Nanobody variants against a circularly permuted BMC domain protein

The target is a BMC circularly permuted domain-containing protein from the Terrabacteria group. Its sequence, which may cover only one domain, is: MECRIIKSPGEGTLAILNRRKGSGPRAELDAPDAIGLVQGKLIEMVCAADIAEKAVGVTVEDIRGSCPQNMIMLAIFGDTASVLAAIEEIKRREKNKEW

The binder is a 126-residue nanobody with this starting sequence: QVQLVETGGGLVQPGGSLRLSCTASGFISRFDWMRWVRQAPGKGLEWLSGINRDGTITTYADSVKGRFTISRDNAKNTLYLQMNSLQPDDTAVYFCAALEIPGVVDLNDPDKKEYWGQGTQVTVSS

This is the structural model for those sequences.
């Protein structure tokens, strides 16, 4: 499962992600301190979203591709430390097969 | 080049307390994320706690929540772990780790800028 973090994302980066959020933009969010990106099998990304929300105070969103039914990536928004903590917990559970 | 050194380990009785320190050769204020991890004999690494750059966000594994407190003093260039109500199951080598995020980081990259100390032994025994 691929995991990346973007610290201090630029305005254009945020715009790309906001256009592809699942149910469309929620209420306008302040620019996050960091974005976590998780990509894998659909079942893995759904499990990762639940783990992230329960581990720490972050916001999770599905990111959709050209087909609006397809979740192609999980996005995790928050401050840098919270996003890192969420991804570390996701990776820990994947490694230990606890998801 | 950053070196992290853990101190404060030792032998303690069950129910006792210890305070671990992690000192860096450079400024710890540069690290976006610092954490404590332990490895019990014959077991894998267990993530325990993490803290952000200015100490405003802390996280804890369920196994230590309420007993362990992470903190940092950037002026003293030191990360701390206060461990209370220690039990024999807490016996392990304790490591501090630090991560720098200069922009975009692949968190699966073994070459990411993550730094580890040598570890300090904590033994909880009667």

The site combines a target strand, E2 to K7, with one face of a helix that includes T80 to K91. Numbering runs sequentially along each chain and follows no antibody scheme. All structures and binding changes here are computed, and none is measured in the lab.

In the starting model, binder CDR3 runs along the strand, with G103, V105 and L107 making backbone hydrogen bonds to target K7, I5 and C3. Binder W33 lies on the helix, while binder D32, R35 and D106 form salt bridges with target K7, E88 and R4, respectively. Each candidate changes the running best, initially this design, and is compared with it.

The I101->V candidate is predicted to bind more tightly than the starting design. In CDR3, isoleucine rests against target I5 and K7. Valine keeps those contacts and also meets target L84, so it touches both strand and helix. It is just as branched and nonpolar but a carbon smaller, which may let it settle better between them. V101 is carried forward.

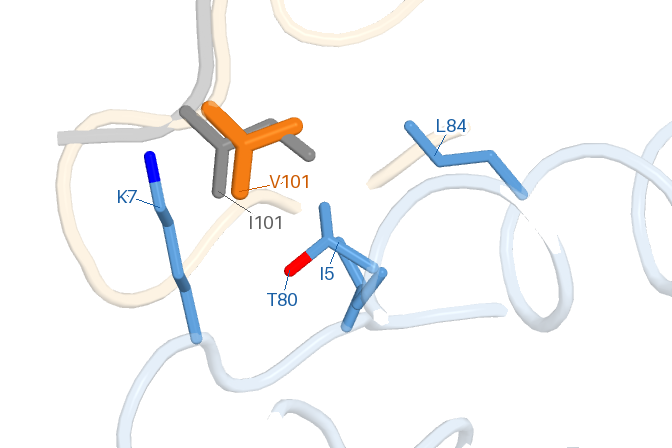
Binder I101->V is shown with the old side chain in gray, the new one in orange, and target I5, K7, T80 and L84 in blue. Dashes in these pictures mark polar contacts in a single prediction; the text goes by what most predictions agree on, which may be fewer bonds.

In the computational screen, N108->T is predicted to weaken binding. This CDR3 asparagine hydrogen bonds to target K91 and the backbone of target M1. Threonine trades those bonds for packing against target E2 and C3, and binder K112 ends up near the similarly charged K91. Either the lost bonds or the repulsion could account for the cost.

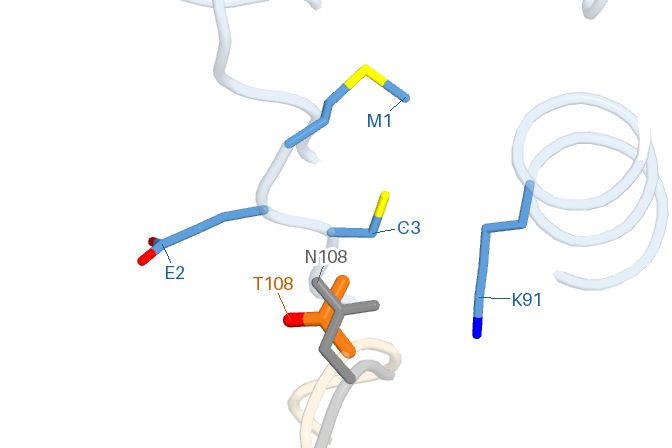
Binder N108->T is shown with target M1, E2, C3 and K91.

With V101->Q, interaction with the target is expected to be strongly disfavoured. Valine contacts target I5, K7 and L84, whereas the glutamine variant cannot be placed reliably on the target. A longer side chain with a polar amide probably suits this close, largely nonpolar spot poorly.

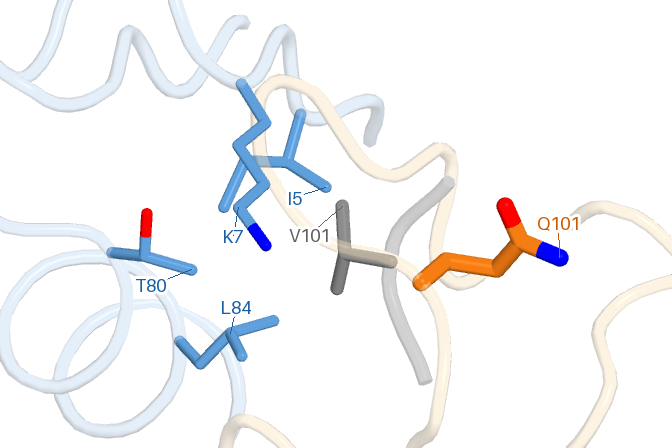
The V101->Q variant is laid onto the earlier design's pose beside target I5, K7, T80 and L84.

The complex with the G103->L variant is predicted to be far weaker than that with the running best. Glycine pairs its backbone with target K7, and no dependable binding mode emerges with leucine. Close strand pairing may leave no room for a side chain, or the loop may need a backbone shape that glycine adopts most easily.

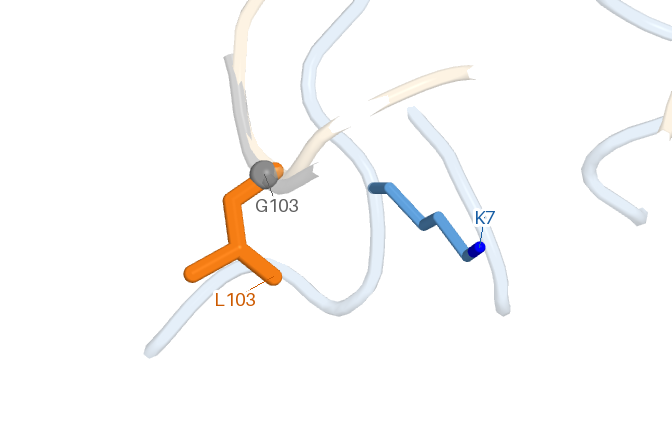
Binder G103->L is shown with target K7.

The screen predicts that L99->D weakens binding severely. This CDR3 leucine sits against target L84 on the helix, and the aspartate variant has no trustworthy pose. The likely penalty is the loss of a hydrophobic contact, together with the cost of drawing a carboxylate away from water.

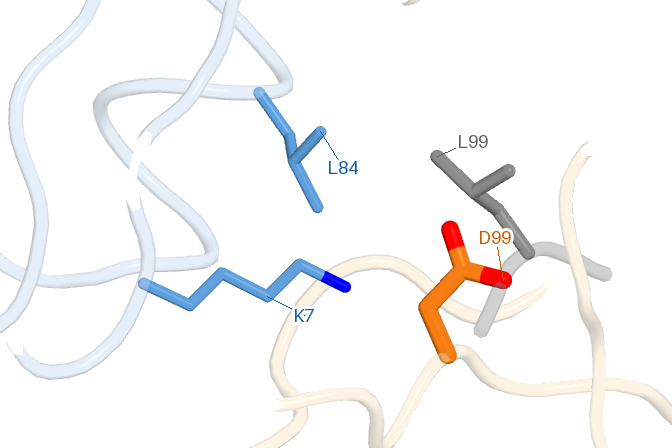
Binder L99->D is shown with target K7 and L84.

Under G103->R, the modelled interaction is heavily disfavoured. The placement of the binder becomes uncertain, and with it the backbone bond to target K7. Arginine could be repelled by that lysine, but uncharged leucine also fares badly, so bulk or lost backbone freedom is the simpler explanation.

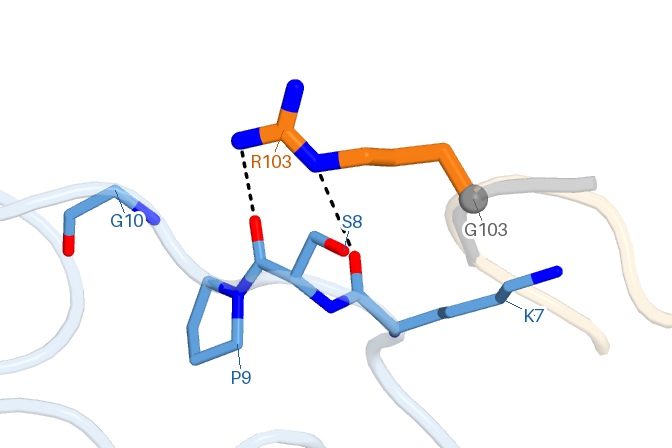
Binder G103->R is shown with target K7, S8, P9 and G10.

The N52->E variant is predicted to bind less tightly than the running best. In CDR2, asparagine leans on target A81, while glutamate finds no lasting partner. Binder I57 picks up contact with target D79, as in the starting model, without making up the difference. A longer, charged side chain may be a poor match for the small alanine surface near that acidic residue.

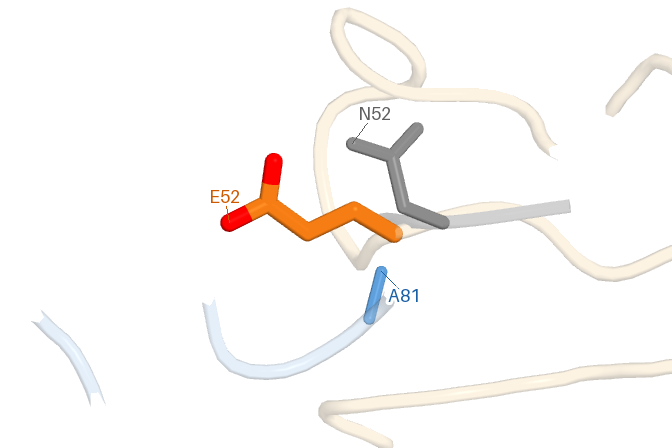
Binder N52->E is shown with target A81.

Screened together, E100->D and V101->I are predicted to weaken binding. Binder E100 has no persistent target contact, V101 touches target I5, K7 and L84, and the double variant yields no reliable pose. Restoring isoleucine undoes an earlier gain and plausibly contributes. The shorter acid at 100 may also disturb CDR3, but the cost cannot be divided between the changes.

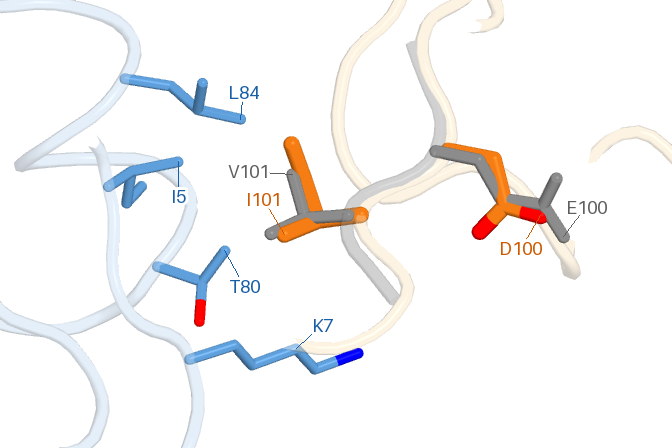
Binder V101->I and E100->D are shown with target I5, K7, T80 and L84.

With L107->W, association is expected to be strongly disfavoured. Leucine ties CDR3 to both parts of the site: its side chain nestles among target C3, I5, L84 and I87, and its backbone hydrogen bonds to C3 and K91. The tryptophan variant has no well-defined placement. Its large, rigid ring probably overfills this hydrophobic space and could disrupt the strand pairing too.

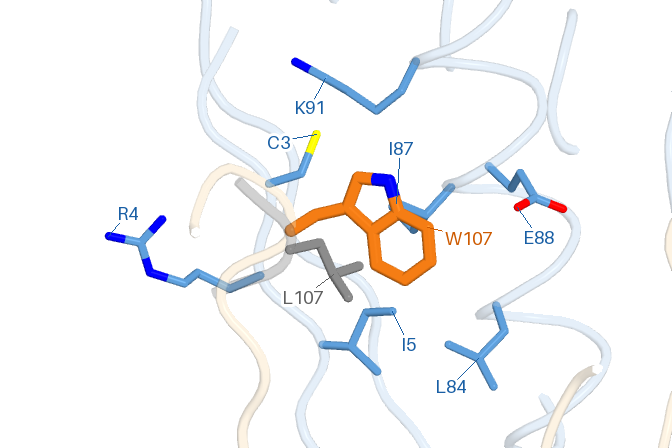
Binder L107->W is shown with target C3, R4, I5, L84, I87, E88 and K91.

The candidate combining G103->S and D106->G is predicted to bind far less tightly than the running best. Beforehand, G103 pairs with the backbone of target K7, and D106 lies against target R4 in a salt bridge, though near the acidic target E2. Afterwards the pose is too uncertain to read. Adding a side chain at 103, removing the salt bridge and loosening the backbone at 106 could each matter, so serine alone cannot be blamed.

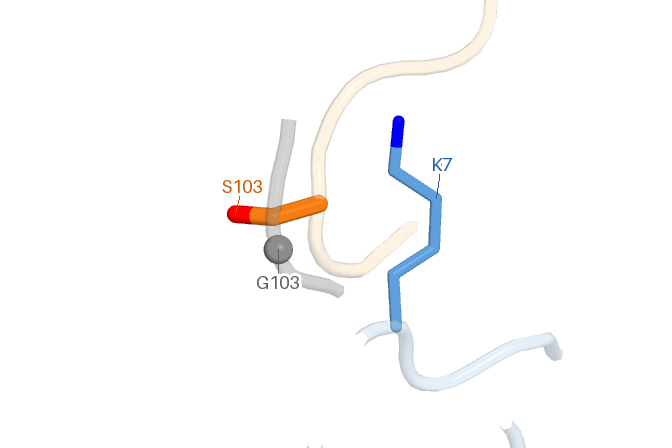
Binder G103->S is shown with target K7.

In the screen, W33->R is predicted to weaken binding greatly. This CDR1 tryptophan covers target A81, L84 and A85 and hydrogen bonds to target E88. Arginine might in principle pair with E88, yet no convincing complex is modelled. A flexible, charged chain seems a poor substitute for a broad ring on this nonpolar patch.

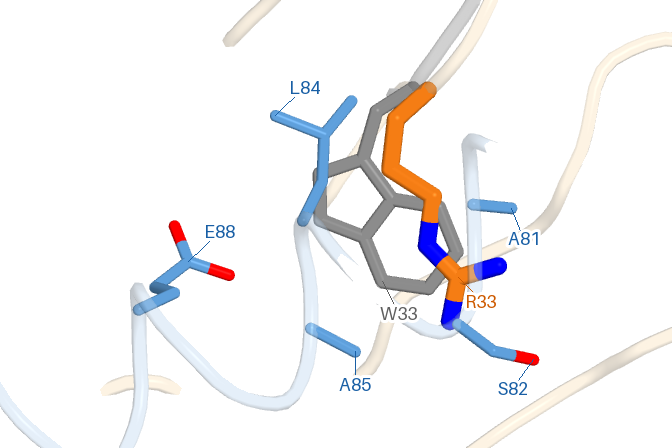
The W33->R variant is laid onto the earlier design's pose beside target A81, S82, L84, A85 and E88.

Under E114->Y, interaction with the target is predicted to be favoured. Glutamate, late in CDR3, makes no stable target contact, whereas tyrosine lies against target E88 and hydrogen bonds to it. Added packing and the removal of a negative charge near E88 are both plausible benefits. Other contacts shift as well: binder P110 meets E88 and binder W47 loses its bond to it. Binder N108 switches from the backbone of target M1 to that of C3, and takes over from L107 in making a backbone bond to target K91. Y114 joins V101 in the running best.

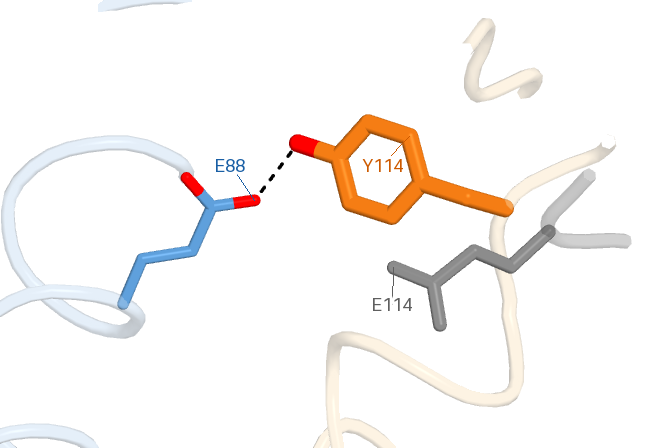
Binder E114->Y is shown with target E88.

The candidate carrying R53->K and N108->T is predicted to bind more tightly than the running best. In CDR2, lysine leaves a positive charge near target K7, just as arginine does. T108 keeps the asparagine's bonds to target C3 and K91, and adds backbone pairing with C3, a hydrogen bond to target R4 and packing against target E2. Binder D111 gains a salt bridge with target K95, while P110 leaves E88.

Threonine favours extended backbones and may help lengthen the strand pairing. However, N108->T alone is unfavourable in the earlier background, so the gain could depend on Y114, on K53 or on the combination. Both changes are carried forward, with neither given sole credit.

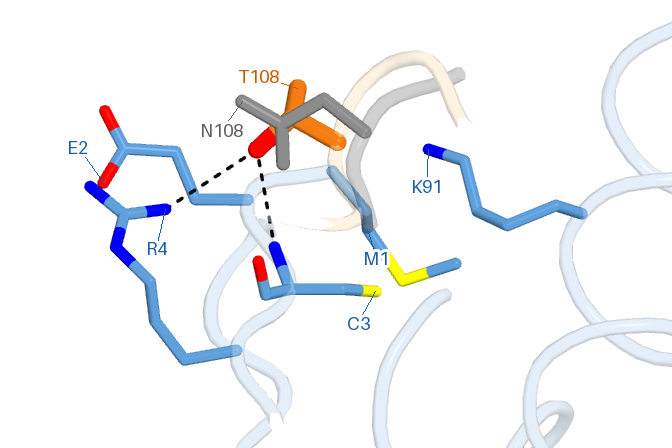
Binder N108->T is shown with target M1, E2, C3, R4 and K91.

The screen predicts that D106->N leaves binding about the same. Aspartate forms a salt bridge with target R4, and asparagine replaces it with a hydrogen bond while keeping the packing. A neutral polar group of similar shape appears sufficient here. The running best keeps D106.

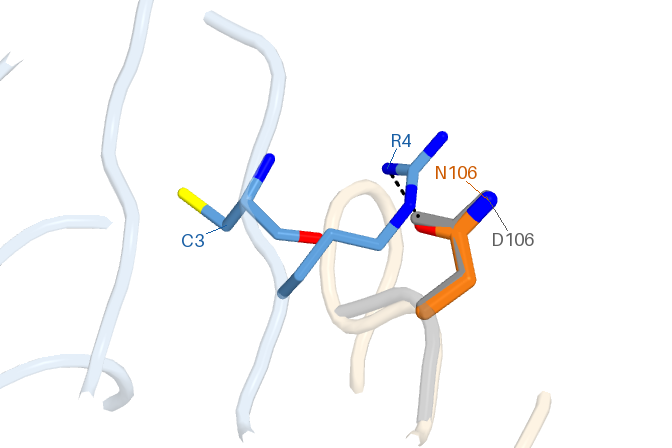
Binder D106->N is shown with target C3 and R4.

With Y114->F, the interaction is expected to be essentially unaffected. Phenylalanine lacks the hydroxyl that bonds to target E88, but its ring still rests on that residue. This suggests that the advantage of tyrosine over glutamate comes from the ring or the removed charge more than from the hydrogen bond. Y114 stays.

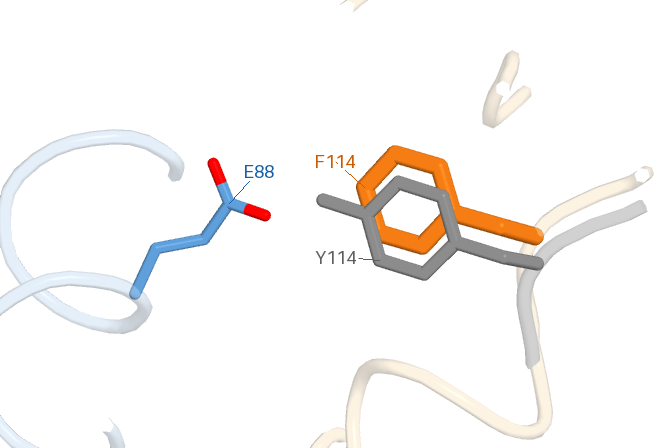
Binder Y114->F is shown with target E88.

The P102->R variant is predicted to form a tighter complex than the running best. Neither proline nor arginine at this CDR3 position holds a contact with the target, although neighbouring V101 now also reaches target T80. Releasing proline's backbone constraint may let the loop settle differently, but the contacts do not establish a cause. R102 is carried forward.

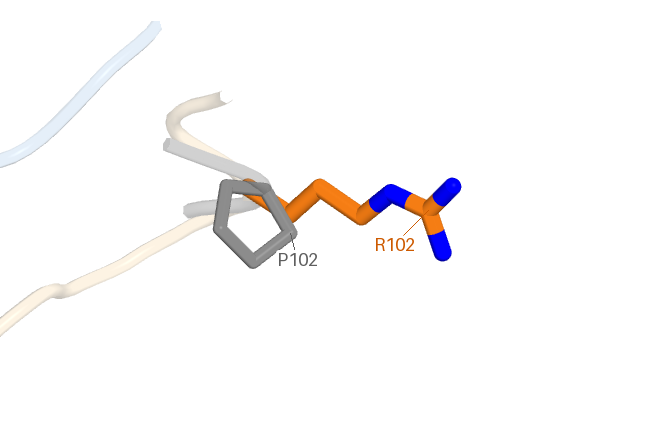
Binder P102->R is shown with no target residue near enough to draw.

The best design overall combines R53->K, I101->V, P102->R, N108->T and E114->Y. Its predicted binding is far better than that of the start, and its interface is modelled with confidence. Its sequence is: QVQLVETGGGLVQPGGSLRLSCTASGFISRFDWMRWVRQAPGKGLEWLSGINKDGTITTYADSVKGRFTISRDNAKNTLYLQMNSLQPDDTAVYFCAALEVRGVVDLTDPDKKYYWGQGTQVTVSS

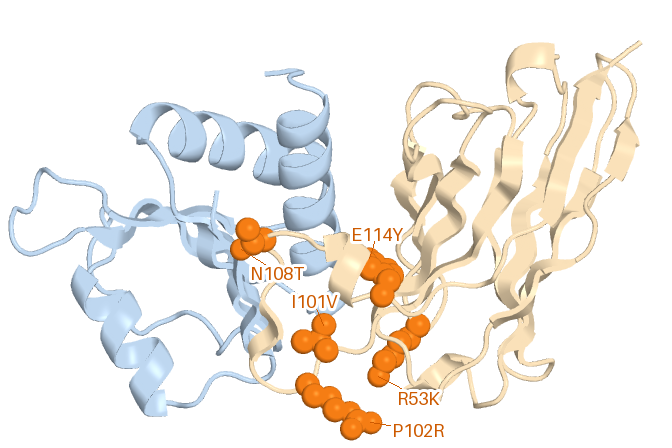
The whole final complex is shown with the target in pale blue, the binder in pale orange and the side chains that differ from the start as orange spheres.

Against this target, the predictions favour a CDR3 that pairs its backbone with the target strand through binder positions 103, 105, 107 and 108, while presenting modestly sized nonpolar side chains to strand and helix. That means glycine at 103, valine at 101 and leucine at 99 and 107, with W33 covering target A81, L84 and A85. Around this core, they favour asparagine over glutamate at 52, aspartate or asparagine at 106 facing target R4, and tyrosine or phenylalanine at 114 against target E88. Arginine is preferred to proline at 102, while threonine at 108 is supported only alongside K53 and Y114. Binder D32, R35 and D111 supply modelled salt bridges to target K7, E88 and K95, though none is tested by substitution. The predictions argue most strongly against bulky side chains at 103, an oversized ring at 107, and polar or charged replacements for the hydrophobic residues at 33, 99 and 101.